# Mutating a minibinder against a Streptomyces DUF4326 protein

The site on this Streptomyces DUF4326 domain-containing protein posed a problem of charge and shape. It consisted mostly of loops and was crowded with arginine and lysine, whose long, flexible side chains are positively charged and well solvated. A binder had to offer them enough to make up for the water it displaced.

Target sequence: MSSLLQADTMPTRTQRKRTKDWRAGTAMIVDRSSRYGNPWRVENSVVIAPDGTARELGTPAAAREHASTCYRAWLHGEGPDTYAVGRRKFDRRRVLTGLSRLRGRDLACTCPLPSAGEPDHCHATVLLELAAHPEKTTT

Starting minibinder, 91 residues: QPISKAEYKRRKKLMSDVKDYLINEFDGDVQDYSDDRVILMFDYAAISSLNLEDGSLDAIRVRRMIELGLMRITRRGDTVTIEMSVKPINQ

Backbone model:
């Protein structure tokens, strides 16, 4: 029952607030402060890859879209398991083993929420998809 | 007492370095954070391997946070919560 019909309680992407009232019990923080962070960093309209190279995308929305695309490919097996970025280690195996903690929970990131009818370009959408379908493992 | 701007910056750097270490090595989840404060949650099984006496720079940084009164560790069952701040935390 719980795995088949979740339409009336589907988790969503929320915007991380800095207030002290925000509690983990309503959402999980998945921005770069967490293990679920995207190794591809967005600065305005620029994406900085884990190796430090920068790519200009023209708009902040395009930059977020590109970074999310890279994150998705990485979690699906492209590139190495681990990226070292500054003092942070981003390890996709730890993200994947942590998906069970994300299931059924809203995911918070600092990315702006999209306007109505617009796609959300946040990497958290990748996590929402994977957490909802963890049984889909491919070799 | 108020802390200097320089001490504030040193504490933010120390807290950030310790946060990165704890998340990198023990799979911590971020429960909350603001400019001056971080709350992390861990499975006890994962964080129980933390060795503050191993001589590493990271262990020294954790001990420094504790020494300054800037860290509080609380266990509830199989969950450990680590709170860090740039201001001393009352126990």
């Amino acid at each position: 029952m719980s795995s088949l019909l979740q339409a009336d309680t589907m988790p969503t992407r929320t915007q991380r607030k800095r207030t002290k009232d925000w509690r983990a019990g309503t959402a999980m923080i998945v921005d770069r402060s967490s293990r679920y962070g995207n190794p591809w960093r967005v600065e305005n309209s620029v994406v900085i890859a884990p190796d430090g190279t920068a790519r200009e995308l023209g708009t902040p929305a395009a930059a977020r879209e590109h970074a999310s695309t890279c994150y998705r490919a990485w979690l699906h097996g492209e590139g190495p398991d681990t990226y070292a970025v500054g003092r942070r280690k981003f390890d996709r195996r730890r993200v994947l083993t942590g998906l069970s903690r994300l299931r059924g929970r809203d995911l918070a990131c600092t990315c702006p929420l999209p306007s109505a009818g617009e796609p959300d370009h946040c990497h958290a959408t990748v996590l929402l998809e994977l957490a909802a379908h963890p049984e889909k493992t491919t070799t | 007492q108020p802390i200097s701007k320089a001490e504030y910056k040193r504490r933010k750097k120390l807290m950030s370095d310790v946060k990165d270490y704890l998340i990198n090595e023990f799979d911590g989840d971020v429960q909350d954070y603001s400019d001056d404060r971080v709350i992390l949650m861990f499975d006890y099984a994962a964080i129980s391997s933390l060795n503050l006496e191993d001589g590493s720079l990271d262990a020294i940084r954790v001990r420094r946070m504790i020494e300054l009164g800037l860290m509080r560790i609380t266990r509830r069952g199989d969950t450990v919560t680590i709170e860090m701040s740039v201001k001393p935390i009352n126990q």

All structures and binding effects here are computed estimates that would need experimental confirmation. Each trial was built on, and compared with, the current lead, meaning the best design up to that point. All mutations were in the binder.

## Trial 1: E25K

Note on E25K: predicted binding went down. In the starting design, E25 on the binder's first helix formed a salt bridge with target K89. The variant could not be placed reliably, so its contacts were unknown, but reversing the charge plausibly turned attraction into repulsion.

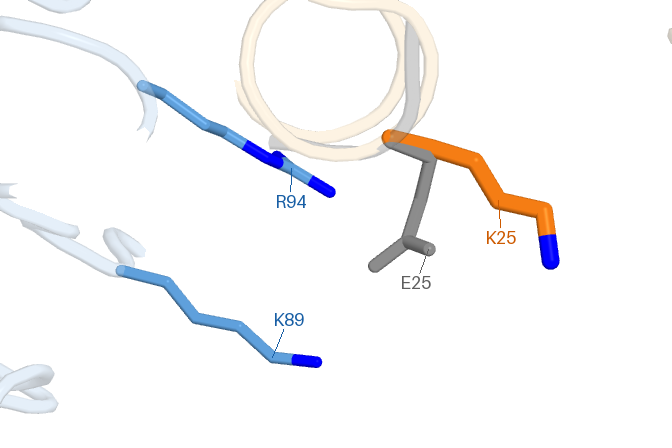
E25K laid onto the earlier design's pose near target K89 and R94, with the old side chain gray, the new one orange and target residues blue. Here and below, any dashes link polar atoms that lie close in one sampled model; a bond that most other predictions lack is treated as absent in the text.

## Trial 2: D20E

After D20E, the binder showed a predicted loss in affinity. On the first helix, aspartate had both rested against target R88 and paired with its charge; glutamate kept only the salt bridge. Binder I23 also left target R35, although binder D29 gained a hydrogen bond to target Y36. The extra methylene may have disturbed the seating of the helix.

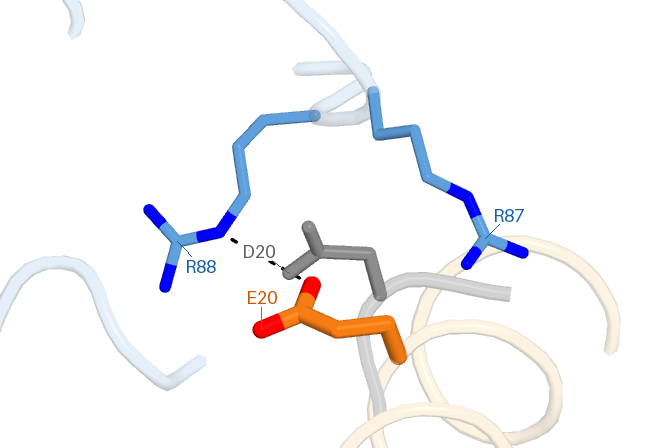
D20E with target R87 and R88.

## Trial 3: E25A

Carrying E25A, the modelled complex appeared less stable than the current lead, still the starting design. Alanine could not form the salt bridge to target K89, and no dependable binding geometry emerged. Since removing the charge hurt, as reversing it had, the glutamate itself probably contributed.

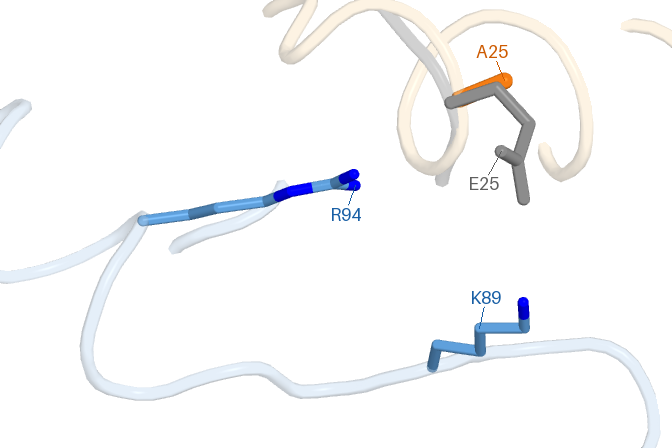
E25A laid onto the earlier design's pose, with target K89 and R94.

## Trial 4: D43F

For the binder carrying D43F, predicted association was strongly disfavored. D43, on the binder's second strand, had formed a salt bridge with target R101. The variant's placement was uncertain, so any cost of losing that pair could not be separated from the cost of accommodating a bulky aromatic ring.

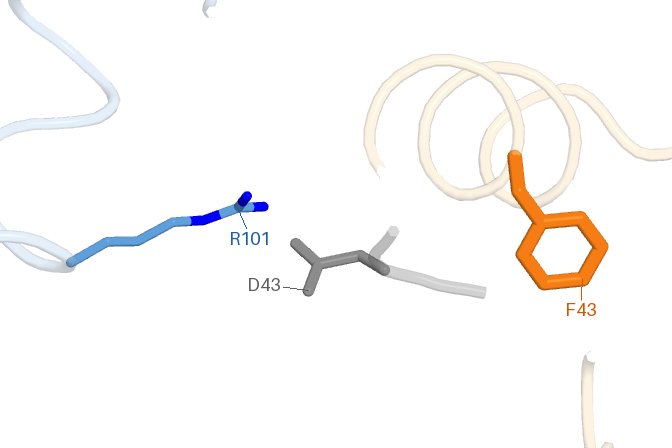
D43F laid onto the earlier design's pose, with target R101.

## Trial 5: Q31M

Q31M was favorable for predicted binding and entered the current lead. On the first strand, glutamine had grazed target A24 and I29. Methionine kept those light contacts and also brushed target M28 and R105, while binder D29 gained a hydrogen bond to target Y36. A flexible, nonpolar side chain may have suited this partly hydrophobic patch better than an amide.

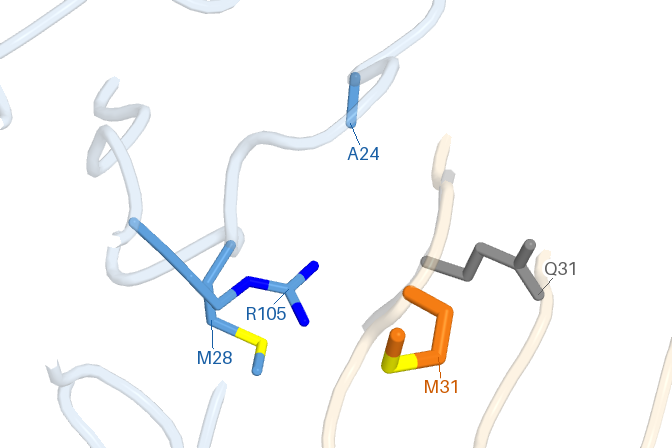
Q31M with target A24, M28 and R105.

## Trial 6: D29E

For computed binding to the target, D29E was very harmful. Either acid at this first-strand position formed salt bridges with target R35 and R101, hydrogen-bonded to Y36 and lay against M28. Glutamate, however, leaned on target Y36 in place of R101, and binder I23 and N24 lost their packing against target R35 and R88, respectively. Fitting a longer acid into the same network may have displaced the neighboring helix.

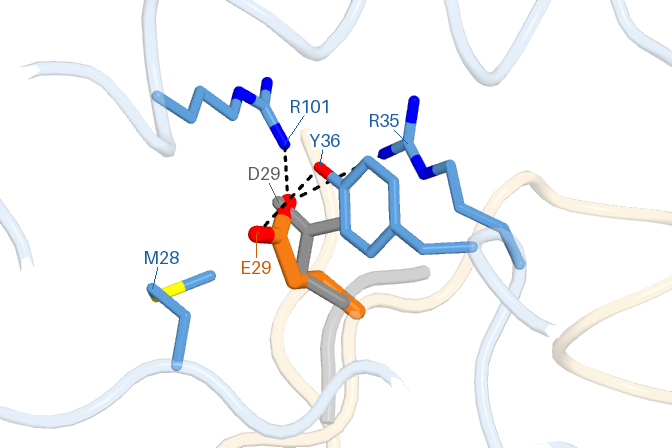
D29E with target M28, R35, Y36 and R101.

## Trial 7: S34L

Note on S34L: predicted binding fell sharply. This first-strand serine had no persistent partner, whereas leucine pressed against target R23. Meanwhile, binder D17 lost its backbone hydrogen bond to target R87, and binder N24 and Y33 lost packing against target R88 and R16, respectively. The added bulk seemed to make a local contact at the expense of the wider fit.

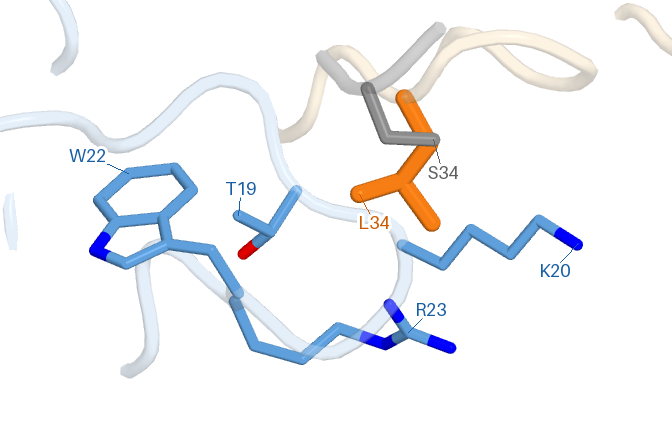
S34L with target T19, K20, W22 and R23.

## Trial 8: D17E

After D17E, the binder showed a large predicted gain in affinity, and the mutation joined Q31M in the current lead. Glutamate still lay against target R87 but gave up the aspartate's salt bridge and backbone hydrogen bond. That arginine instead hydrogen-bonded to binder S16 and paired with binder D20, while losing a salt bridge to binder D58 and its proximity to the like-charged binder R61. Binder I23 also gained contact with target S34. The benefit probably came from this rearrangement along the first helix.

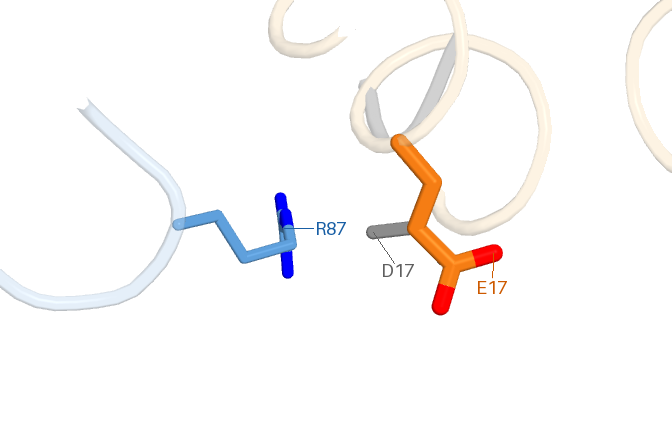
D17E with target R87.

## Trial 9: I23N

Carrying I23N, the modelled complex appeared less stable than the current lead. Isoleucine on the first helix had nestled against target S34 and R35. Asparagine traded that packing for a hydrogen bond to the backbone of target S33, a bond that binder K19 lost. New bonds from the binder's backbone to target R94 did not compensate, suggesting that aliphatic packing was worth more here.

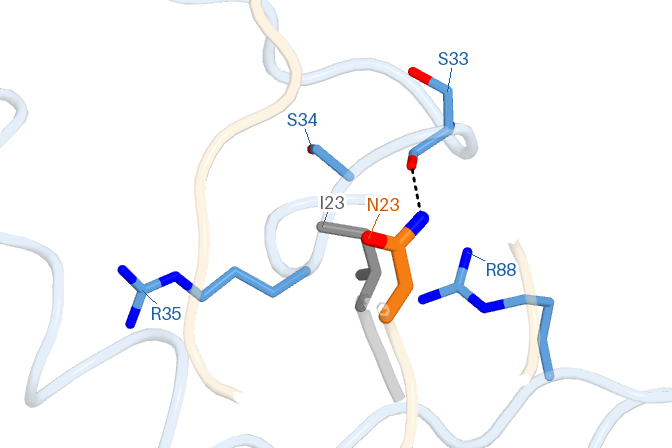
I23N with target S33, S34, R35 and R88.

## Trial 10: D29N, V30F and D36N

For the binder carrying D29N, V30F and D36N, predicted association was strongly disfavored. Binder D29 had bridged target R35 and R101, binder V30 had sat against target I29 and S34, and binder D36 had only skimmed target K20. No trustworthy arrangement was obtained for the variant. Lost charge or crowding by phenylalanine could have been responsible, but no mutation was tested alone.

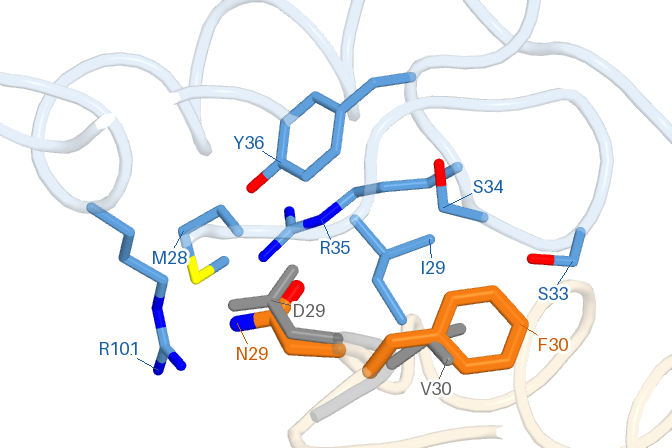
D29N and V30F laid onto the earlier design's pose, with target residues including I29, S34, R35 and R101.

## Trial 11: K19H, Y33M and D43P

Together, K19H, Y33M and D43P were favorable for predicted binding, and all were carried forward. Histidine preserved the lysine's contacts with target S33 while removing a like-charge encounter with target R88. Methionine lay against target R16 and S33 as tyrosine had, though without the backbone hydrogen bond to R16. Proline gave up the salt bridge to target R101, and binder D32 gained a hydrogen bond to the backbone of target A24.

Reduced repulsion was a plausible contributor, but credit could not be assigned. In this combination, at least, the acid at binder position 43 was dispensable.

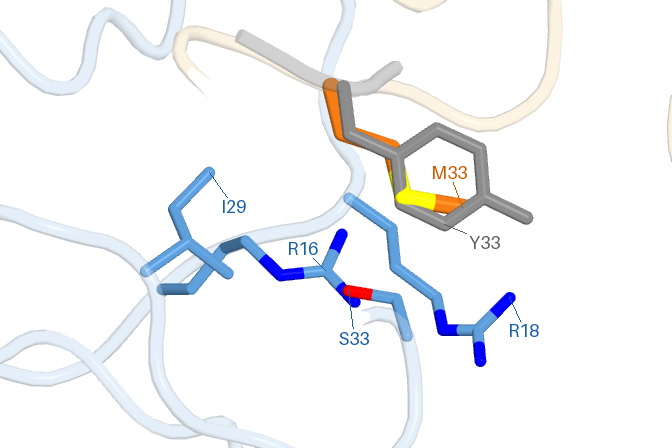
Y33M with target R16, R18, I29 and S33.

## Trial 12: D32N

For computed binding, D32N was inconsequential, and it was not retained. Both side chains on the first strand rested against target R23 and hydrogen-bonded to the backbone of A24, suggesting that charge mattered little here. Binder M33 gained a backbone hydrogen bond to target R16, and binder R37 no longer sat near target R23, without evident benefit.

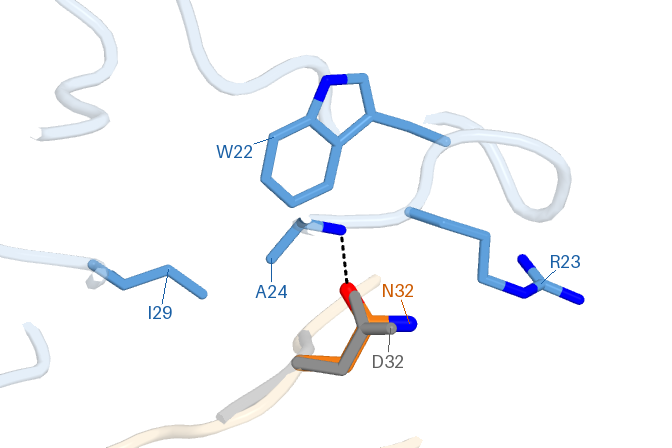
D32N with target W22, R23, A24 and I29.

## Trial 13: F26L

Note on F26L: predicted binding stayed about level, and the current lead kept phenylalanine. This loop residue had made only glancing contact with target R94, whereas leucine hydrogen-bonded to it through the main chain. The aromatic ring apparently added little to the interface.

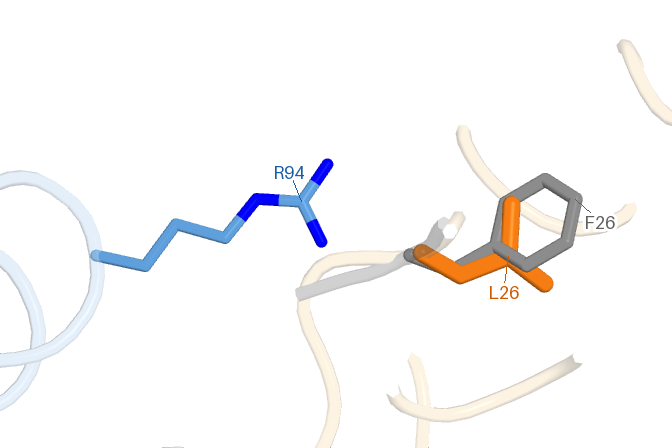
F26L with target R94.

## Trial 14: S34T

After S34T, predicted affinity was roughly at parity with the current lead, which stayed unchanged. Serine had lightly brushed target R18, T19 and K20; threonine brushed T19, K20, W22 and R23. Read alongside S34L, this suggested room for an added methyl group but not for leucine.

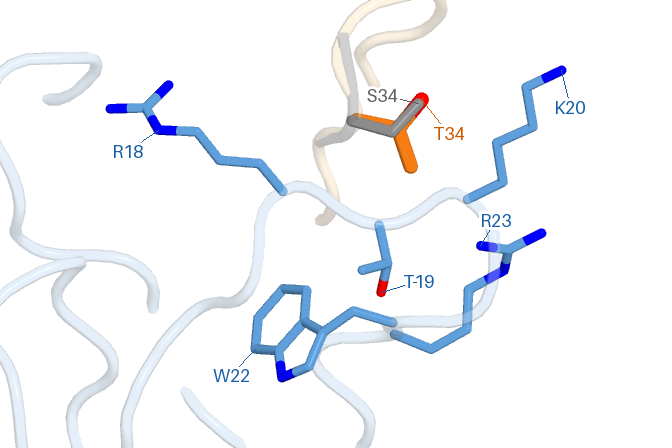
S34T with target R18, T19, K20, W22 and R23.

## Trial 15: H19S, G28A and M41L

Carrying H19S, G28A and M41L, the modelled complex appeared less stable than the current lead. Serine lost the histidine's packing and hydrogen bond at target S33. Alanine preserved the loop's backbone bond to target R35, and leucine, like methionine, hardly reached target R101. Elsewhere, binder D27 gained a salt bridge to target R35, but binder D32 lost its hold on target R23 and A24. Shortening residue 19 was a possible cause, though it was not isolated.

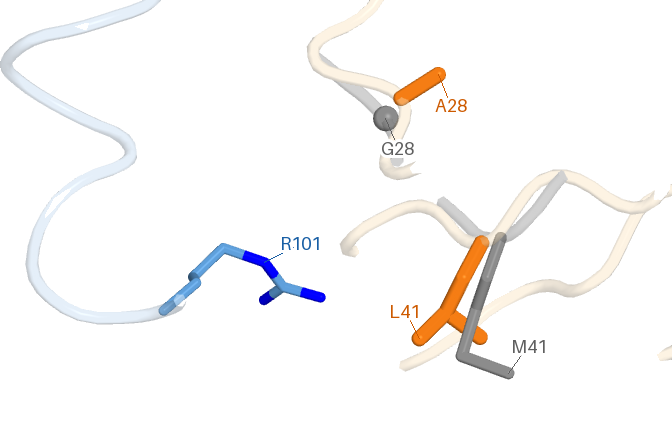
G28A and M41L with target R101.

## Trial 16: E17G, I23W and V30T

For the binder carrying E17G, I23W and V30T, predicted association was strongly disfavored. Tryptophan spread across target R32 through R35, R88 and F90, while threonine kept the valine's packing and added a hydrogen bond to the backbone of target S33. However, glycine lost contact with target R87, binder S16 lost its hydrogen bond there, and binder H19 left target S33 for R88. Glycine may have loosened the helix, or tryptophan may have wedged it aside. Broader contact did not mean a better fit.

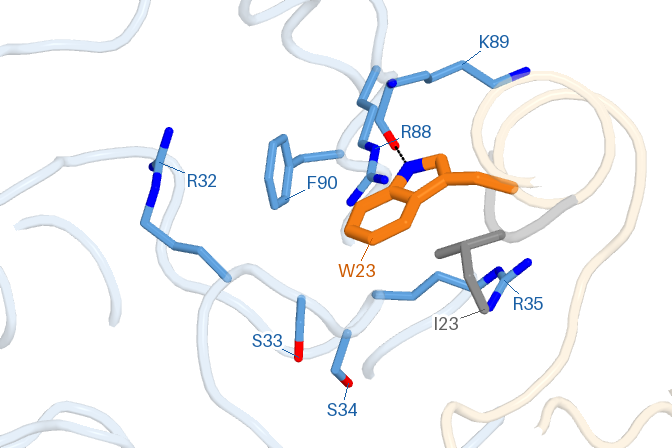
I23W with target R32, S33, S34, R35, R88, K89 and F90.

## Trial 17: N24D, E25W and V30N

The combination of N24D, E25W and V30N was unfavorable for predicted binding. Aspartate gained a salt bridge with target R88 but lost hydrogen bonds to that residue and to the backbone of R87. Tryptophan lay against target K89 without the glutamate's charge pairing, and binder N30 retained the valine's contacts with target I29 and S34. Losing an amide donor, losing a salt bridge or burying a polar group could each have contributed.

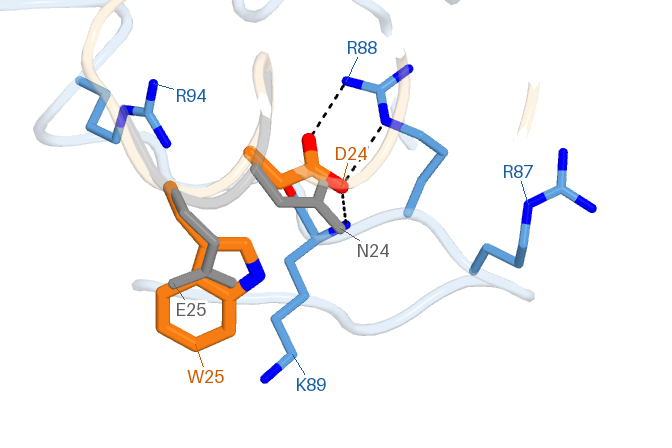
N24D and E25W with target R87, R88, K89 and R94.

## Trial 18: E25D, D29G and D35E

For computed binding, E25D, D29G and D35E together were harmful. Binder D25 kept the salt bridge with target K89 but lost the backbone bond to R94. Binder E35 lost the loop's salt bridge with target R18. Glycine removed the network linking binder D29 to target M28, R35, Y36 and R101. That was the most extensive loss, although its share of the outcome was unknown.

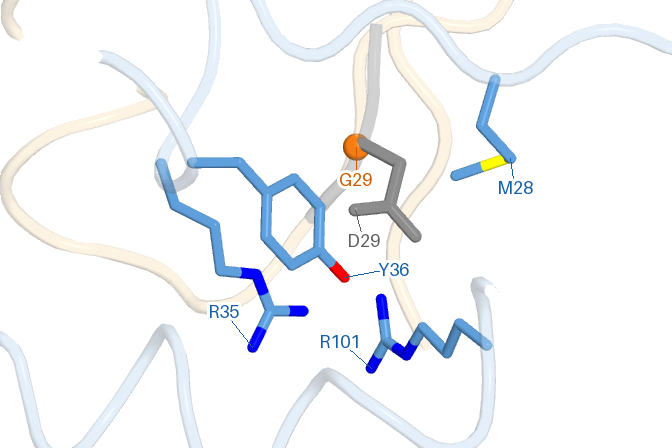
D29G with target M28, R35, Y36 and R101.

## The final design

The best design overall came from trial 11 and carried D17E, K19H, Q31M, Y33M and D43P. It was predicted to bind far better than the start, and its interface was modelled with confidence.

Final sequence: QPISKAEYKRRKKLMSEVHDYLINEFDGDVMDMSDDRVILMFPYAAISSLNLEDGSLDAIRVRRMIELGLMRITRRGDTVTIEMSVKPINQ

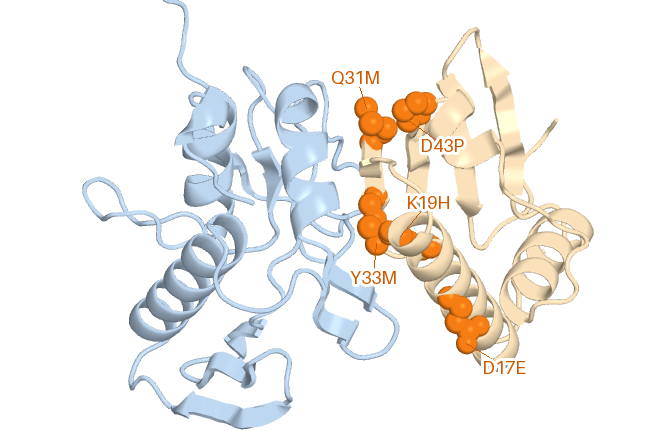
The whole final complex, with the target pale blue, the binder pale orange and side chains that differ from the start as orange spheres.

## What this target wants from a binder

The predictions favored acids of the proper length in particular places. On the binder's first helix, these were E17 lying against target R87, D20 pairing with that arginine, and E25 pairing with target K89. On the first strand, the short D29 linked target R35, Y36 and R101. Binder D27 and D35 also paired with target R94 and R18, respectively, although neither was tested alone.

Among the charges, the favored designs placed moderately sized nonpolar side chains: binder I23 against target S34 and R35, binder V30 against target I29, and binder M31 near target A24 and M28. Binder N24 supplied hydrogen bonds along target R87 to K89. Binder H19, M33 and P43 were supported only as a group, while positions 26, 32 and 34 tolerated conservative changes.

The predictions argued against removing or reversing the charge of binder E25, lengthening D20 or D29, replacing I23 with a polar amide, and placing leucine at 34 or phenylalanine at 43. They favored side chains that let the helix and strand sit against the target together, since a new local contact often came with losses elsewhere.